User: The target is ribosomal protein L7Ae from Bacillota: MDSKEKLLGTLGLCQRAGKLKSGEFAVLEAIRKKTAIMVIVSNDASDNTKKEFSDKCSYYKVPIYFYGTMDELGHAIGKDVRTSLAITDAGFAKTLIKNLLSEKSTEEM

The starting nanobody, numbered sequentially, is: QLQLVESGGGLVQAGGSMRLSCAASRNIQNGYLGWHRQAPGKQRELVAKILGDVAEYADSVKGRFTISRDNTKNTVYLQMNSLKVEDTAVYYCAALDTYTNTYYWGQGTQVTVSS

A model of the two together, with the target as the first chain:
């Protein structure tokens, strides 16, 4: 099972466990309230969306990562397209970070 | 733009220890960070990489090297223990910023392990 399949599968588990917020408003709220442990934004989100989440995450010191497409993120959690996700559980966040690290890294430099 | 500056290299006896530092010119909280090395006549190879608090290592250094980061100092470290002559190389700090999909490299620091 490759790293992308593991990552998207973990997002699905996180959603079913009630440890994931999706949608711009809910994710921004989770950032502001500091319940977001990490944020994922799709690579195909608009530049304005990427900037907004980057600025908010920087201000509230929440890690943010750009990954996948909005179709992939939405499908992984059983929804339509989603440009942004907030993970609210430390255990799921650690697993997702491990998957991100395994798939993409400085190795390819 | 992100600038990376390595320090801490030098001459060390086999079996010794050394810590490399890599200072970043801005926040590295979200970055994929890593250490690579290039020995004379060899291709550059990954030594260790870190995202958040999760690290991975090349097999040749597992158990001897530790990568870590201090986000408050915008610095990533490589603690090298039980050094061997074959660890002799130029060590490079590297970062990938996934927002801009841009790779950044330091200029390298020489580590020489003498028997």
């Amino acid at each position: 099972m490759d790293s992308k399949e593991k990552l998207l599968g973990t997002l699905g588990l996180c959603q079913r466990a009630g440890k994931l917020k999706s949608g711009e408003f809910a994710v921004l709220e989770a950032i502001r309230k500091k319940t977001a442990i990490m944020v994922i934004v799709s690579n195909d989100a608009s530049d304005n969306t990427k900037k907004e989440f980057s600025d908010k995450c920087s201000y509230y010191k929440v890690p943010i990562y750009f990954y996948g497409t909005m179709d992939e993120l939405g499908h992984a959690i059983g929804k339509d397209v989603r440009t942004s996700l907030a993970i609210t559980d430390a255990g799921f966040a650690k697993t997702l970070i491990k998957n991100l690290l395994s798939e993409k890294s400085t190795e390819e430099m | 733009q992100l600038q990376l500056v390595e320090s801490g290299g030098g001459l060390v006896q086999a079996g010794g220890s050394m810590r490399l530092s890599c200072a970043a010119s801005r926040n590295i909280q979200n970055g994929y960070l890593g250490w690579h090395r290039q020995a004379p006549g060899k291709q550059r190879e990954l030594v260790a990489k870190i995202l958040g608090d999760v690290a991975e290592y090349a097999d040749s250094v597992k158990g001897r090297f530790t990568i870590s980061r201090d986000n408050t100092k915008n610095t990533v470290y490589l603690q090298m223990n039980s050094l061997k002559v074959e660890d002799t190389a130029v060590y490079y700090c590297a970062a990938l910023d996934t927002y801009t999909n841009t790779y950044y490299w330091g200029q390298g620091t020489q580590v020489t392990v003498s028997s």

Model: Every structure and outcome here comes from computer prediction of the interface, not from measurement.

User: What happens with binder Gln29 to Phe in CDR1, plus Thr98 to Ser and Tyr99 to Arg in CDR3?

Model: This mutant is predicted to impair binding greatly. Position 99 trades target Lys50 and Phe66 for Ser54, and position 29 nearly loses target Pro63. Ser98 settles against target Phe66, but binder Asn30 and Glu56 lose hydrogen bonds. The starting design remains the parent.

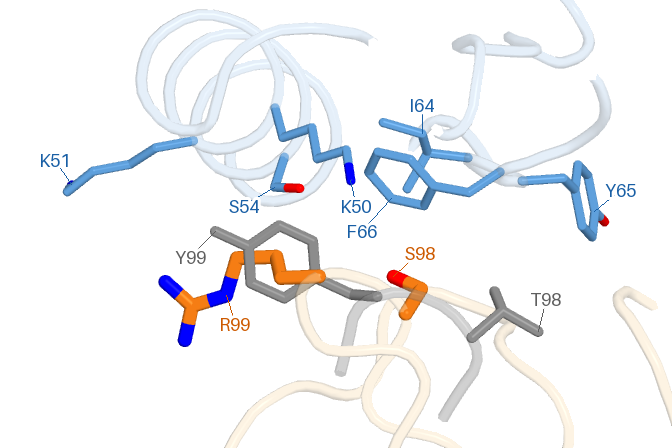
Tyr99 to Arg and Thr98 to Ser near target Ser54 and Phe66, with old side chains gray, new ones orange and target residues blue. Dashes in these pictures mark polar contacts in a single prediction; some don't hold up in repeat predictions, and the text doesn't count them.

User: And Tyr103 to Asn, in CDR3?

Model: Binding is predicted to improve, making this the parent. Tyr103 lies against target Met109, whereas Asn103 has no lasting contact. Binder Tyr32 now reaches Met109, so removing the ring may let the target's tail settle differently.

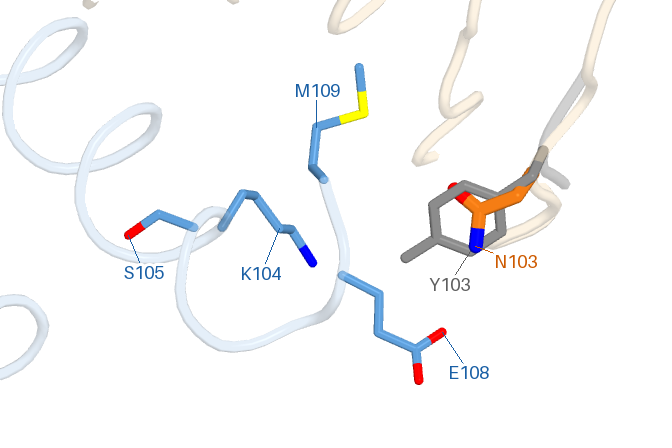
Tyr103 to Asn near target Glu108 and Met109.

User: What about Leu51 to Val and Gly52 to Met, in CDR2?

Model: The model finds this mutant far less likely to bind and cannot place it reliably. The parent's Leu51 nestles among target Tyr65, Ile97, Leu100 and Leu101. Valine may underfill that hydrophobic patch, or methionine may crowd it.

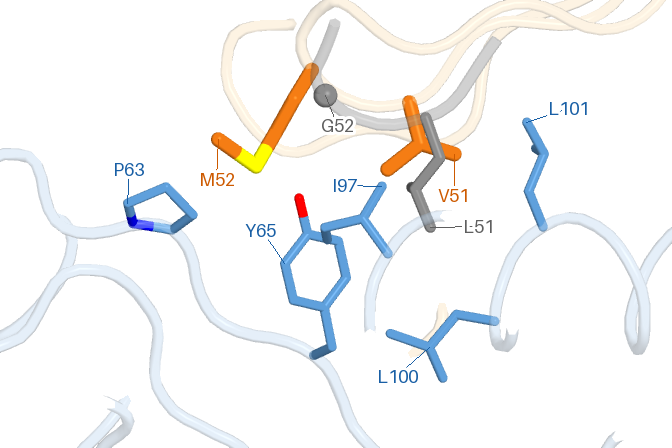
Leu51 to Val and Gly52 to Met near target Tyr65 and Ile97.

User: Ile50 to Trp and Ala55 to Val in CDR2, with Thr98 to Trp?

Model: These swaps are predicted to impair binding severely, leaving no dependable pose. The original residues only graze the target, 50 and 55 at Leu101 and 98 around Phe66, so larger side chains may lack room.

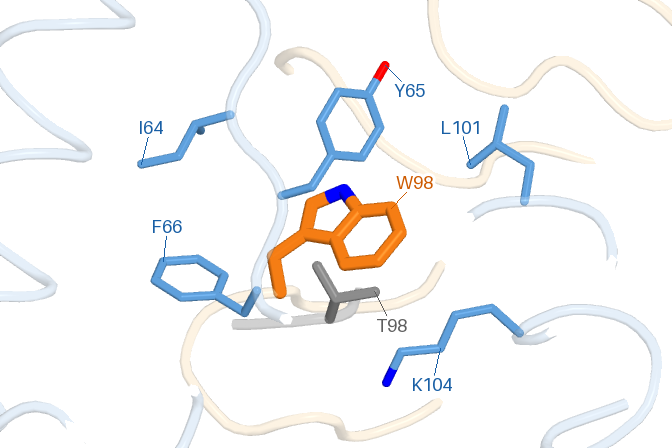
Thr98 to Trp near target Tyr65 and Phe66.

User: Asn30 to Val and Gly34 to Asp in CDR1, with Tyr99 to Glu?

Model: Binding becomes much less likely, by the model. Asp34 gains hydrogen bonds to target Thr106, and Glu99 keeps tyrosine's partners. However, Val30 lacks the amide that bonds to target Ile64's backbone, and binder Tyr32 loses target Met109. Which swap matters most is unclear.

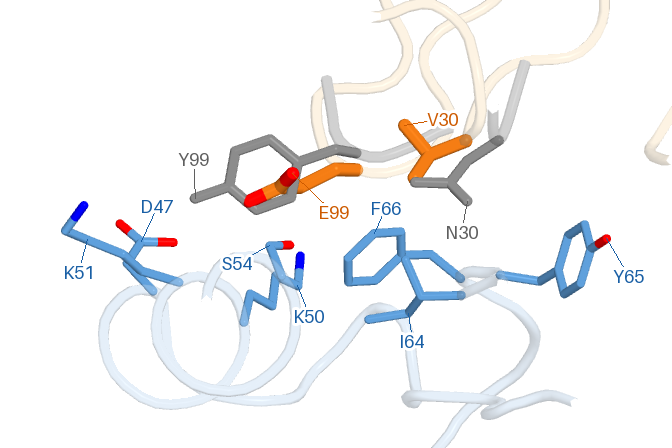
Tyr99 to Glu and Asn30 to Val near target Lys50 and Ile64.

User: What does Tyr99 to Arg do alone?

Model: It is predicted to impair binding sharply. Both residues rest against target Lys50 and Phe66, so the contacts don't explain the drop.

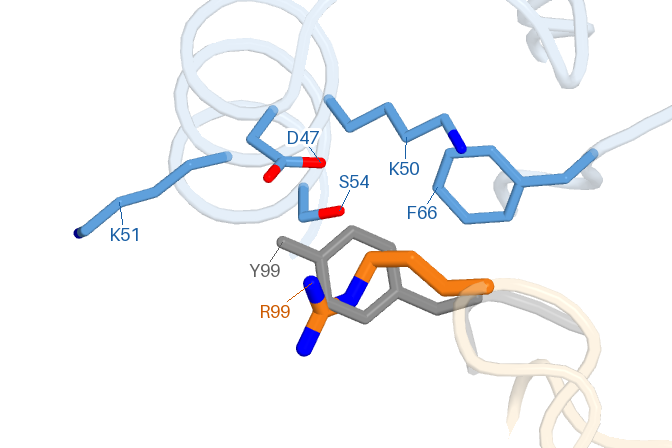
Tyr99 to Arg near target Lys50 and Phe66.

User: Gly52 to Ser, with Leu96 to Tyr in CDR3?

Model: The pair is predicted to improve binding, and both swaps join the parent. Where Gly52 skims target Tyr65, Ser52 presses on target Ile97. Tyr96 keeps leucine's contact with target Lys104. Binder Thr98 also closes on target Phe66 and hydrogen-bonds to its backbone, suggesting a snugger fit, though neither swap can be credited alone.

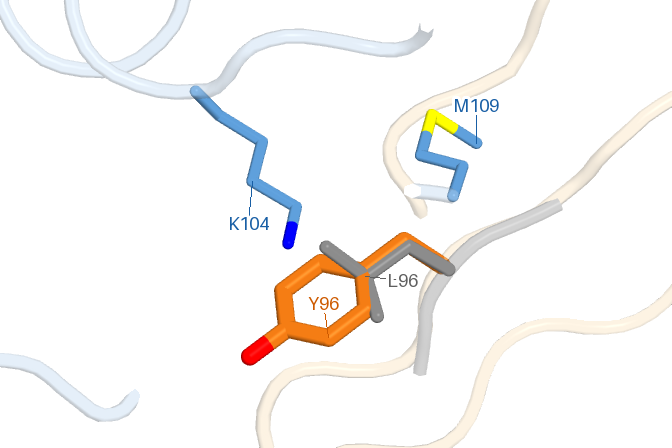
Leu96 to Tyr near target Lys104 and Met109.

User: Leu51 to Phe, Tyr96 to Thr and Asn103 to Phe?

Model: By the model, this mutant is far less likely to bind, and its placement is uncertain. Phenylalanine may fit Leu51's hydrophobic site poorly, or threonine may fall short of target Lys104.

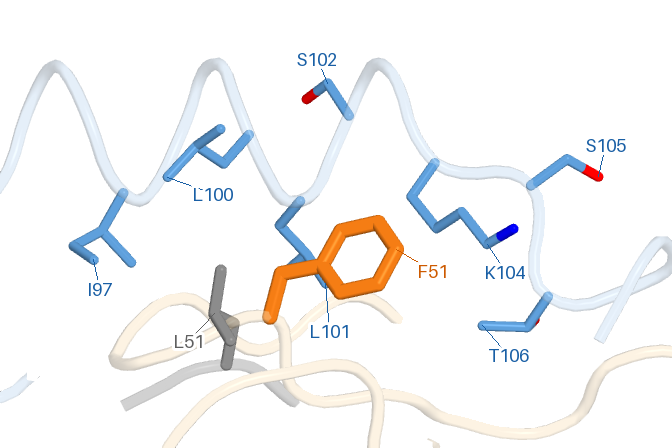
Leu51 to Phe, overlaid on the parent's pose, near target Ile97 and Leu101.

User: Lys49 to Phe, Leu51 to Ile and Val54 to Asp, all in CDR2?

Model: They are predicted to impair binding heavily, and no trustworthy complex emerges. Phenylalanine cannot reproduce Lys49's hydrogen bonds to the target backbone at Leu101 and Lys104. Aspartate puts a charge where Val54 meets target Ile97 and Leu101, which is probably costly.

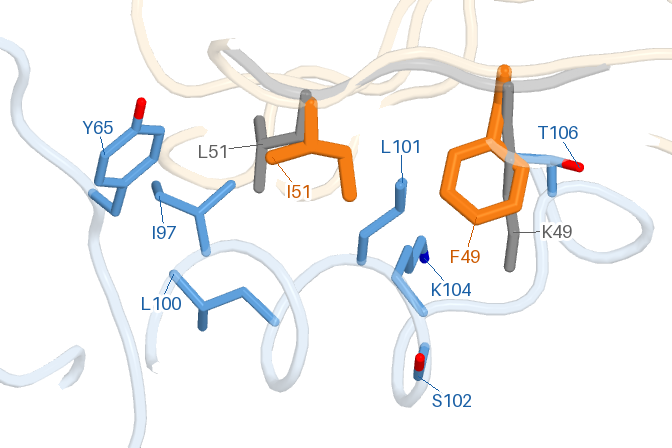
Lys49 to Phe and Leu51 to Ile, overlaid on the parent's pose, near target Leu101 and Lys104.

User: How does Tyr99 to Arg fare on this parent?

Model: The model again makes binding much less likely. Arg99 keeps target Phe66 but loses Lys50. Binder Thr98 also slips off target Phe66, and binder Val54 off target Lys94, which may outweigh binder Asn30's new contacts with target Pro63 and Tyr65.

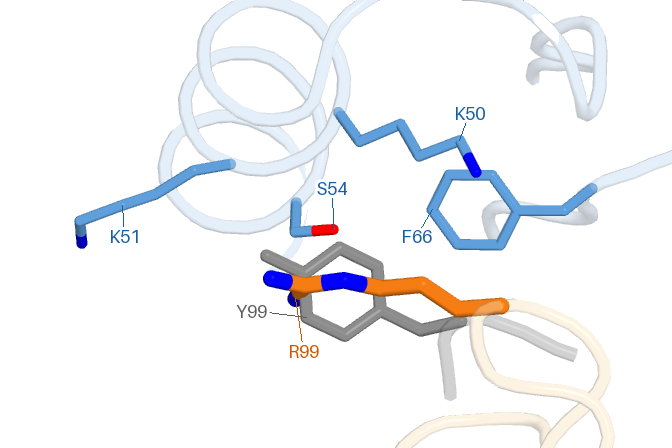
Tyr99 to Arg beside target Lys50, Ser54 and Phe66.

User: Ala95 to Met and Thr98 to Phe, in CDR3?

Model: This is predicted to impair binding greatly. Met95 only brushes target Met109, while Phe98 gives up threonine's packing and hydrogen bond at target Phe66. Binder Tyr32 and Lys49 lose backbone bonds to target Leu100 and Lys104, respectively, as though the added bulk shifts the interface.

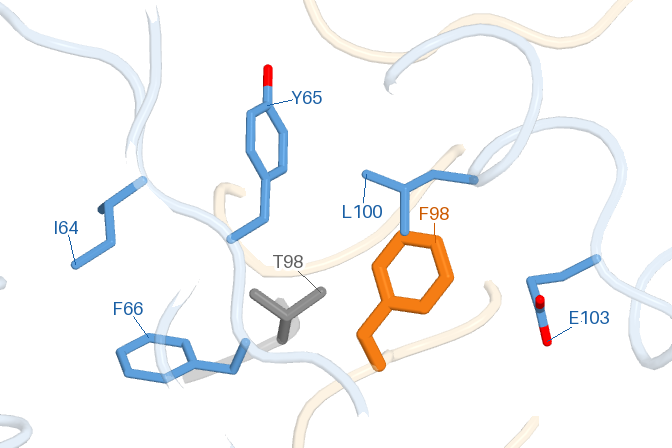
Thr98 to Phe near target Tyr65 and Phe66.

User: Asn30 to Ser alone?

Model: Predicted binding is essentially unchanged, so the parent stays. Serine preserves the hydrogen bond to target Ile64's backbone, suggesting that another small polar residue can do this job.

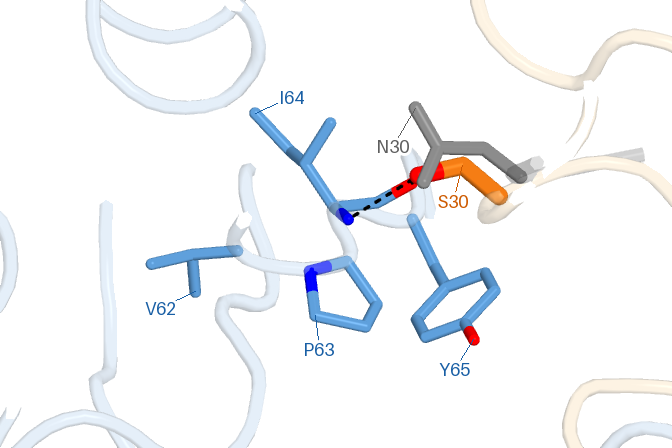
Asn30 to Ser near target Pro63 and Ile64.

User: Val54 to Ala, Ala55 to Val and Tyr99 to Phe?

Model: The mutant is far less likely to bind, by the model, which finds no convincing arrangement. Alanine probably covers less of the target helix, where Val54 touches Lys94, Ile97, Lys98 and Leu101, but the other swaps may contribute.

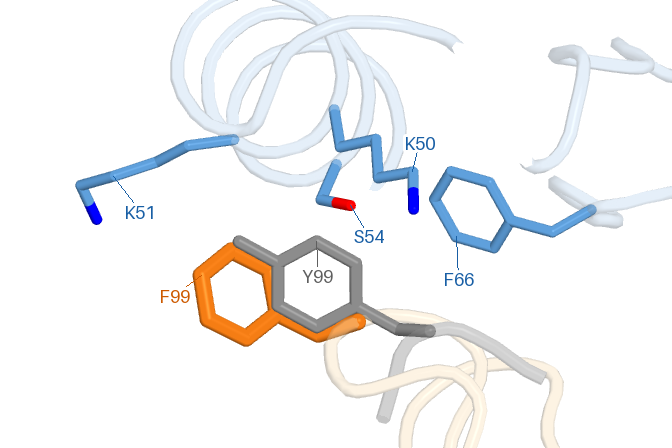
Tyr99 to Phe near target Lys50 and Phe66.

User: Gln29 to Ile and Gly31 to Leu in CDR1, with Tyr99 to Arg?

Model: Together they are predicted to improve binding, and this becomes the parent. Ile29 rests on target Pro63, where glutamine has no stable contact, while Leu31 has no steady partner. Arg99 leaves target Lys50, keeps Phe66 and hydrogen-bonds to Ser54. Since arginine alone fares badly, the CDR1 swaps may create a setting that accommodates it.

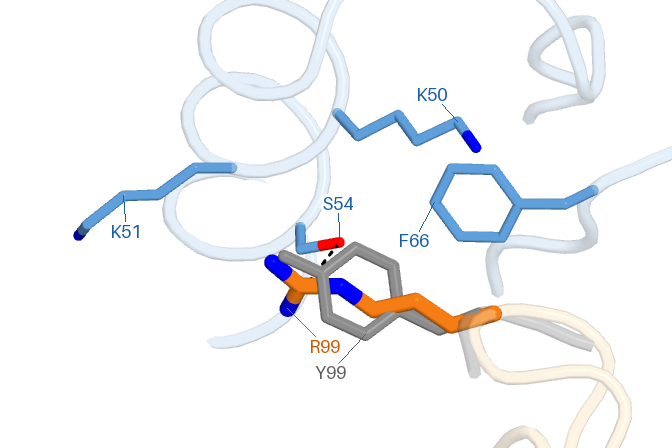
Tyr99 to Arg near target Ser54 and Phe66.

User: Asn30 to Glu with Leu51 to Asn?

Model: Binding is predicted to be severely impaired, with no reliable pose. Asparagine brings a polar amide into the target's hydrophobic patch, and glutamate may not keep Asn30's bond to target Ile64.

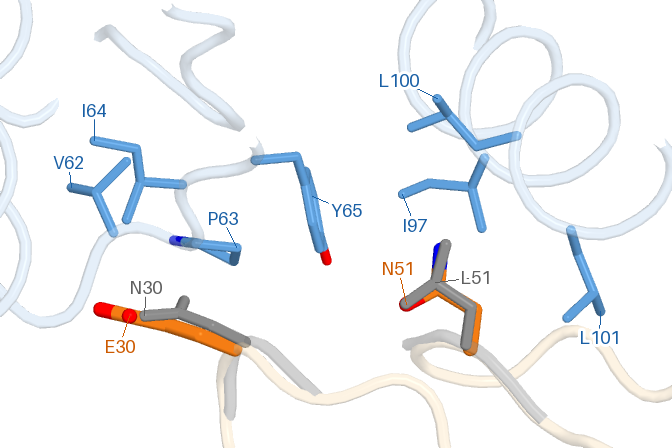
Asn30 to Glu and Leu51 to Asn, overlaid on the parent's pose, near target Ile64 and Leu100.

User: Glu56 to Gln in CDR2, with Thr98 to Ser and Arg99 to Tyr?

Model: The model finds binding about as likely as before, and the parent is kept. Gln56 and Ser98 preserve the hydrogen bonds to target Ser102 and Phe66, respectively. Tyr99 exchanges the bond to target Ser54 for contact with Lys50, while binder Tyr32 loses its bond to target Leu100. Arginine therefore seems dispensable.

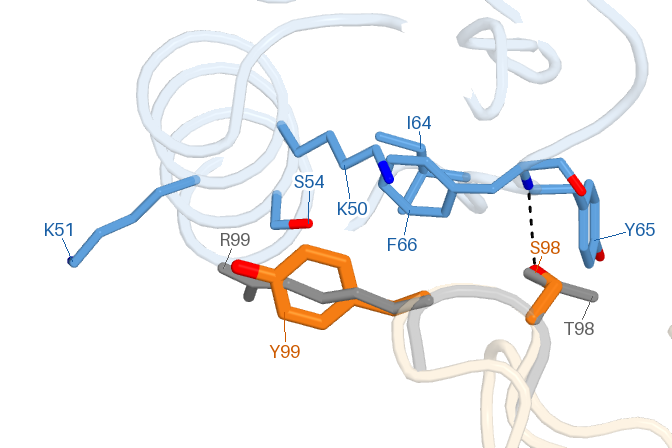
Arg99 to Tyr and Thr98 to Ser near target Lys50 and Phe66.

User: Which design comes out best?

Model: The current parent, which by the model is far more likely to bind than the start. It carries Gln29 to Ile, Gly31 to Leu, Gly52 to Ser, Leu96 to Tyr, Tyr99 to Arg and Tyr103 to Asn: QLQLVESGGGLVQAGGSMRLSCAASRNIINLYLGWHRQAPGKQRELVAKILSDVAEYADSVKGRFTISRDNTKNTVYLQMNSLKVEDTAVYYCAAYDTRTNTNYWGQGTQVTVSS

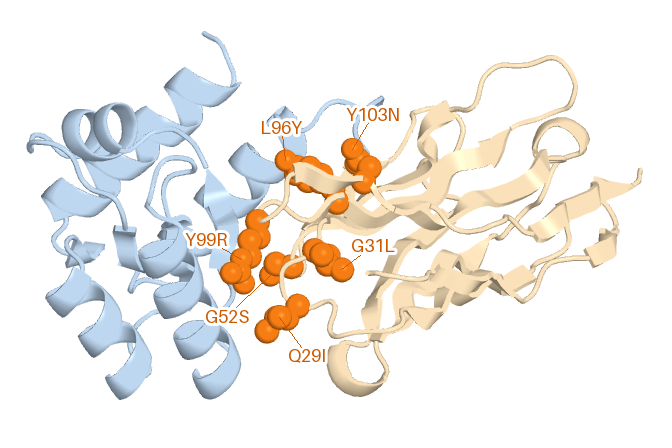
The final complex, with the target pale blue, the binder pale orange and changed side chains as orange spheres.

User: What does this target want from a binder?

Model: The predictions favor aliphatic side chains, binder Leu51 and Val54, on the hydrophobic patch around target Ile97 and Leu101. Around it, they favor hydrogen bonds to the target's backbone: binder Asn30 to Ile64, Tyr32 to Leu100, Lys49 to Leu101 and Lys104, and Thr98 to Phe66. Similar polar residues appear tolerated, namely serine at binder positions 30 and 98 and glutamine at 56.

In the binder, they also prefer asparagine to tyrosine at 103, Ser52 paired with Tyr96, and Ile29 together with Leu31 and Arg99. They disfavor introducing Arg99 alone, large aromatics at 98, and replacing Leu51 or Val54, although the last two warnings rest on mutants with several swaps.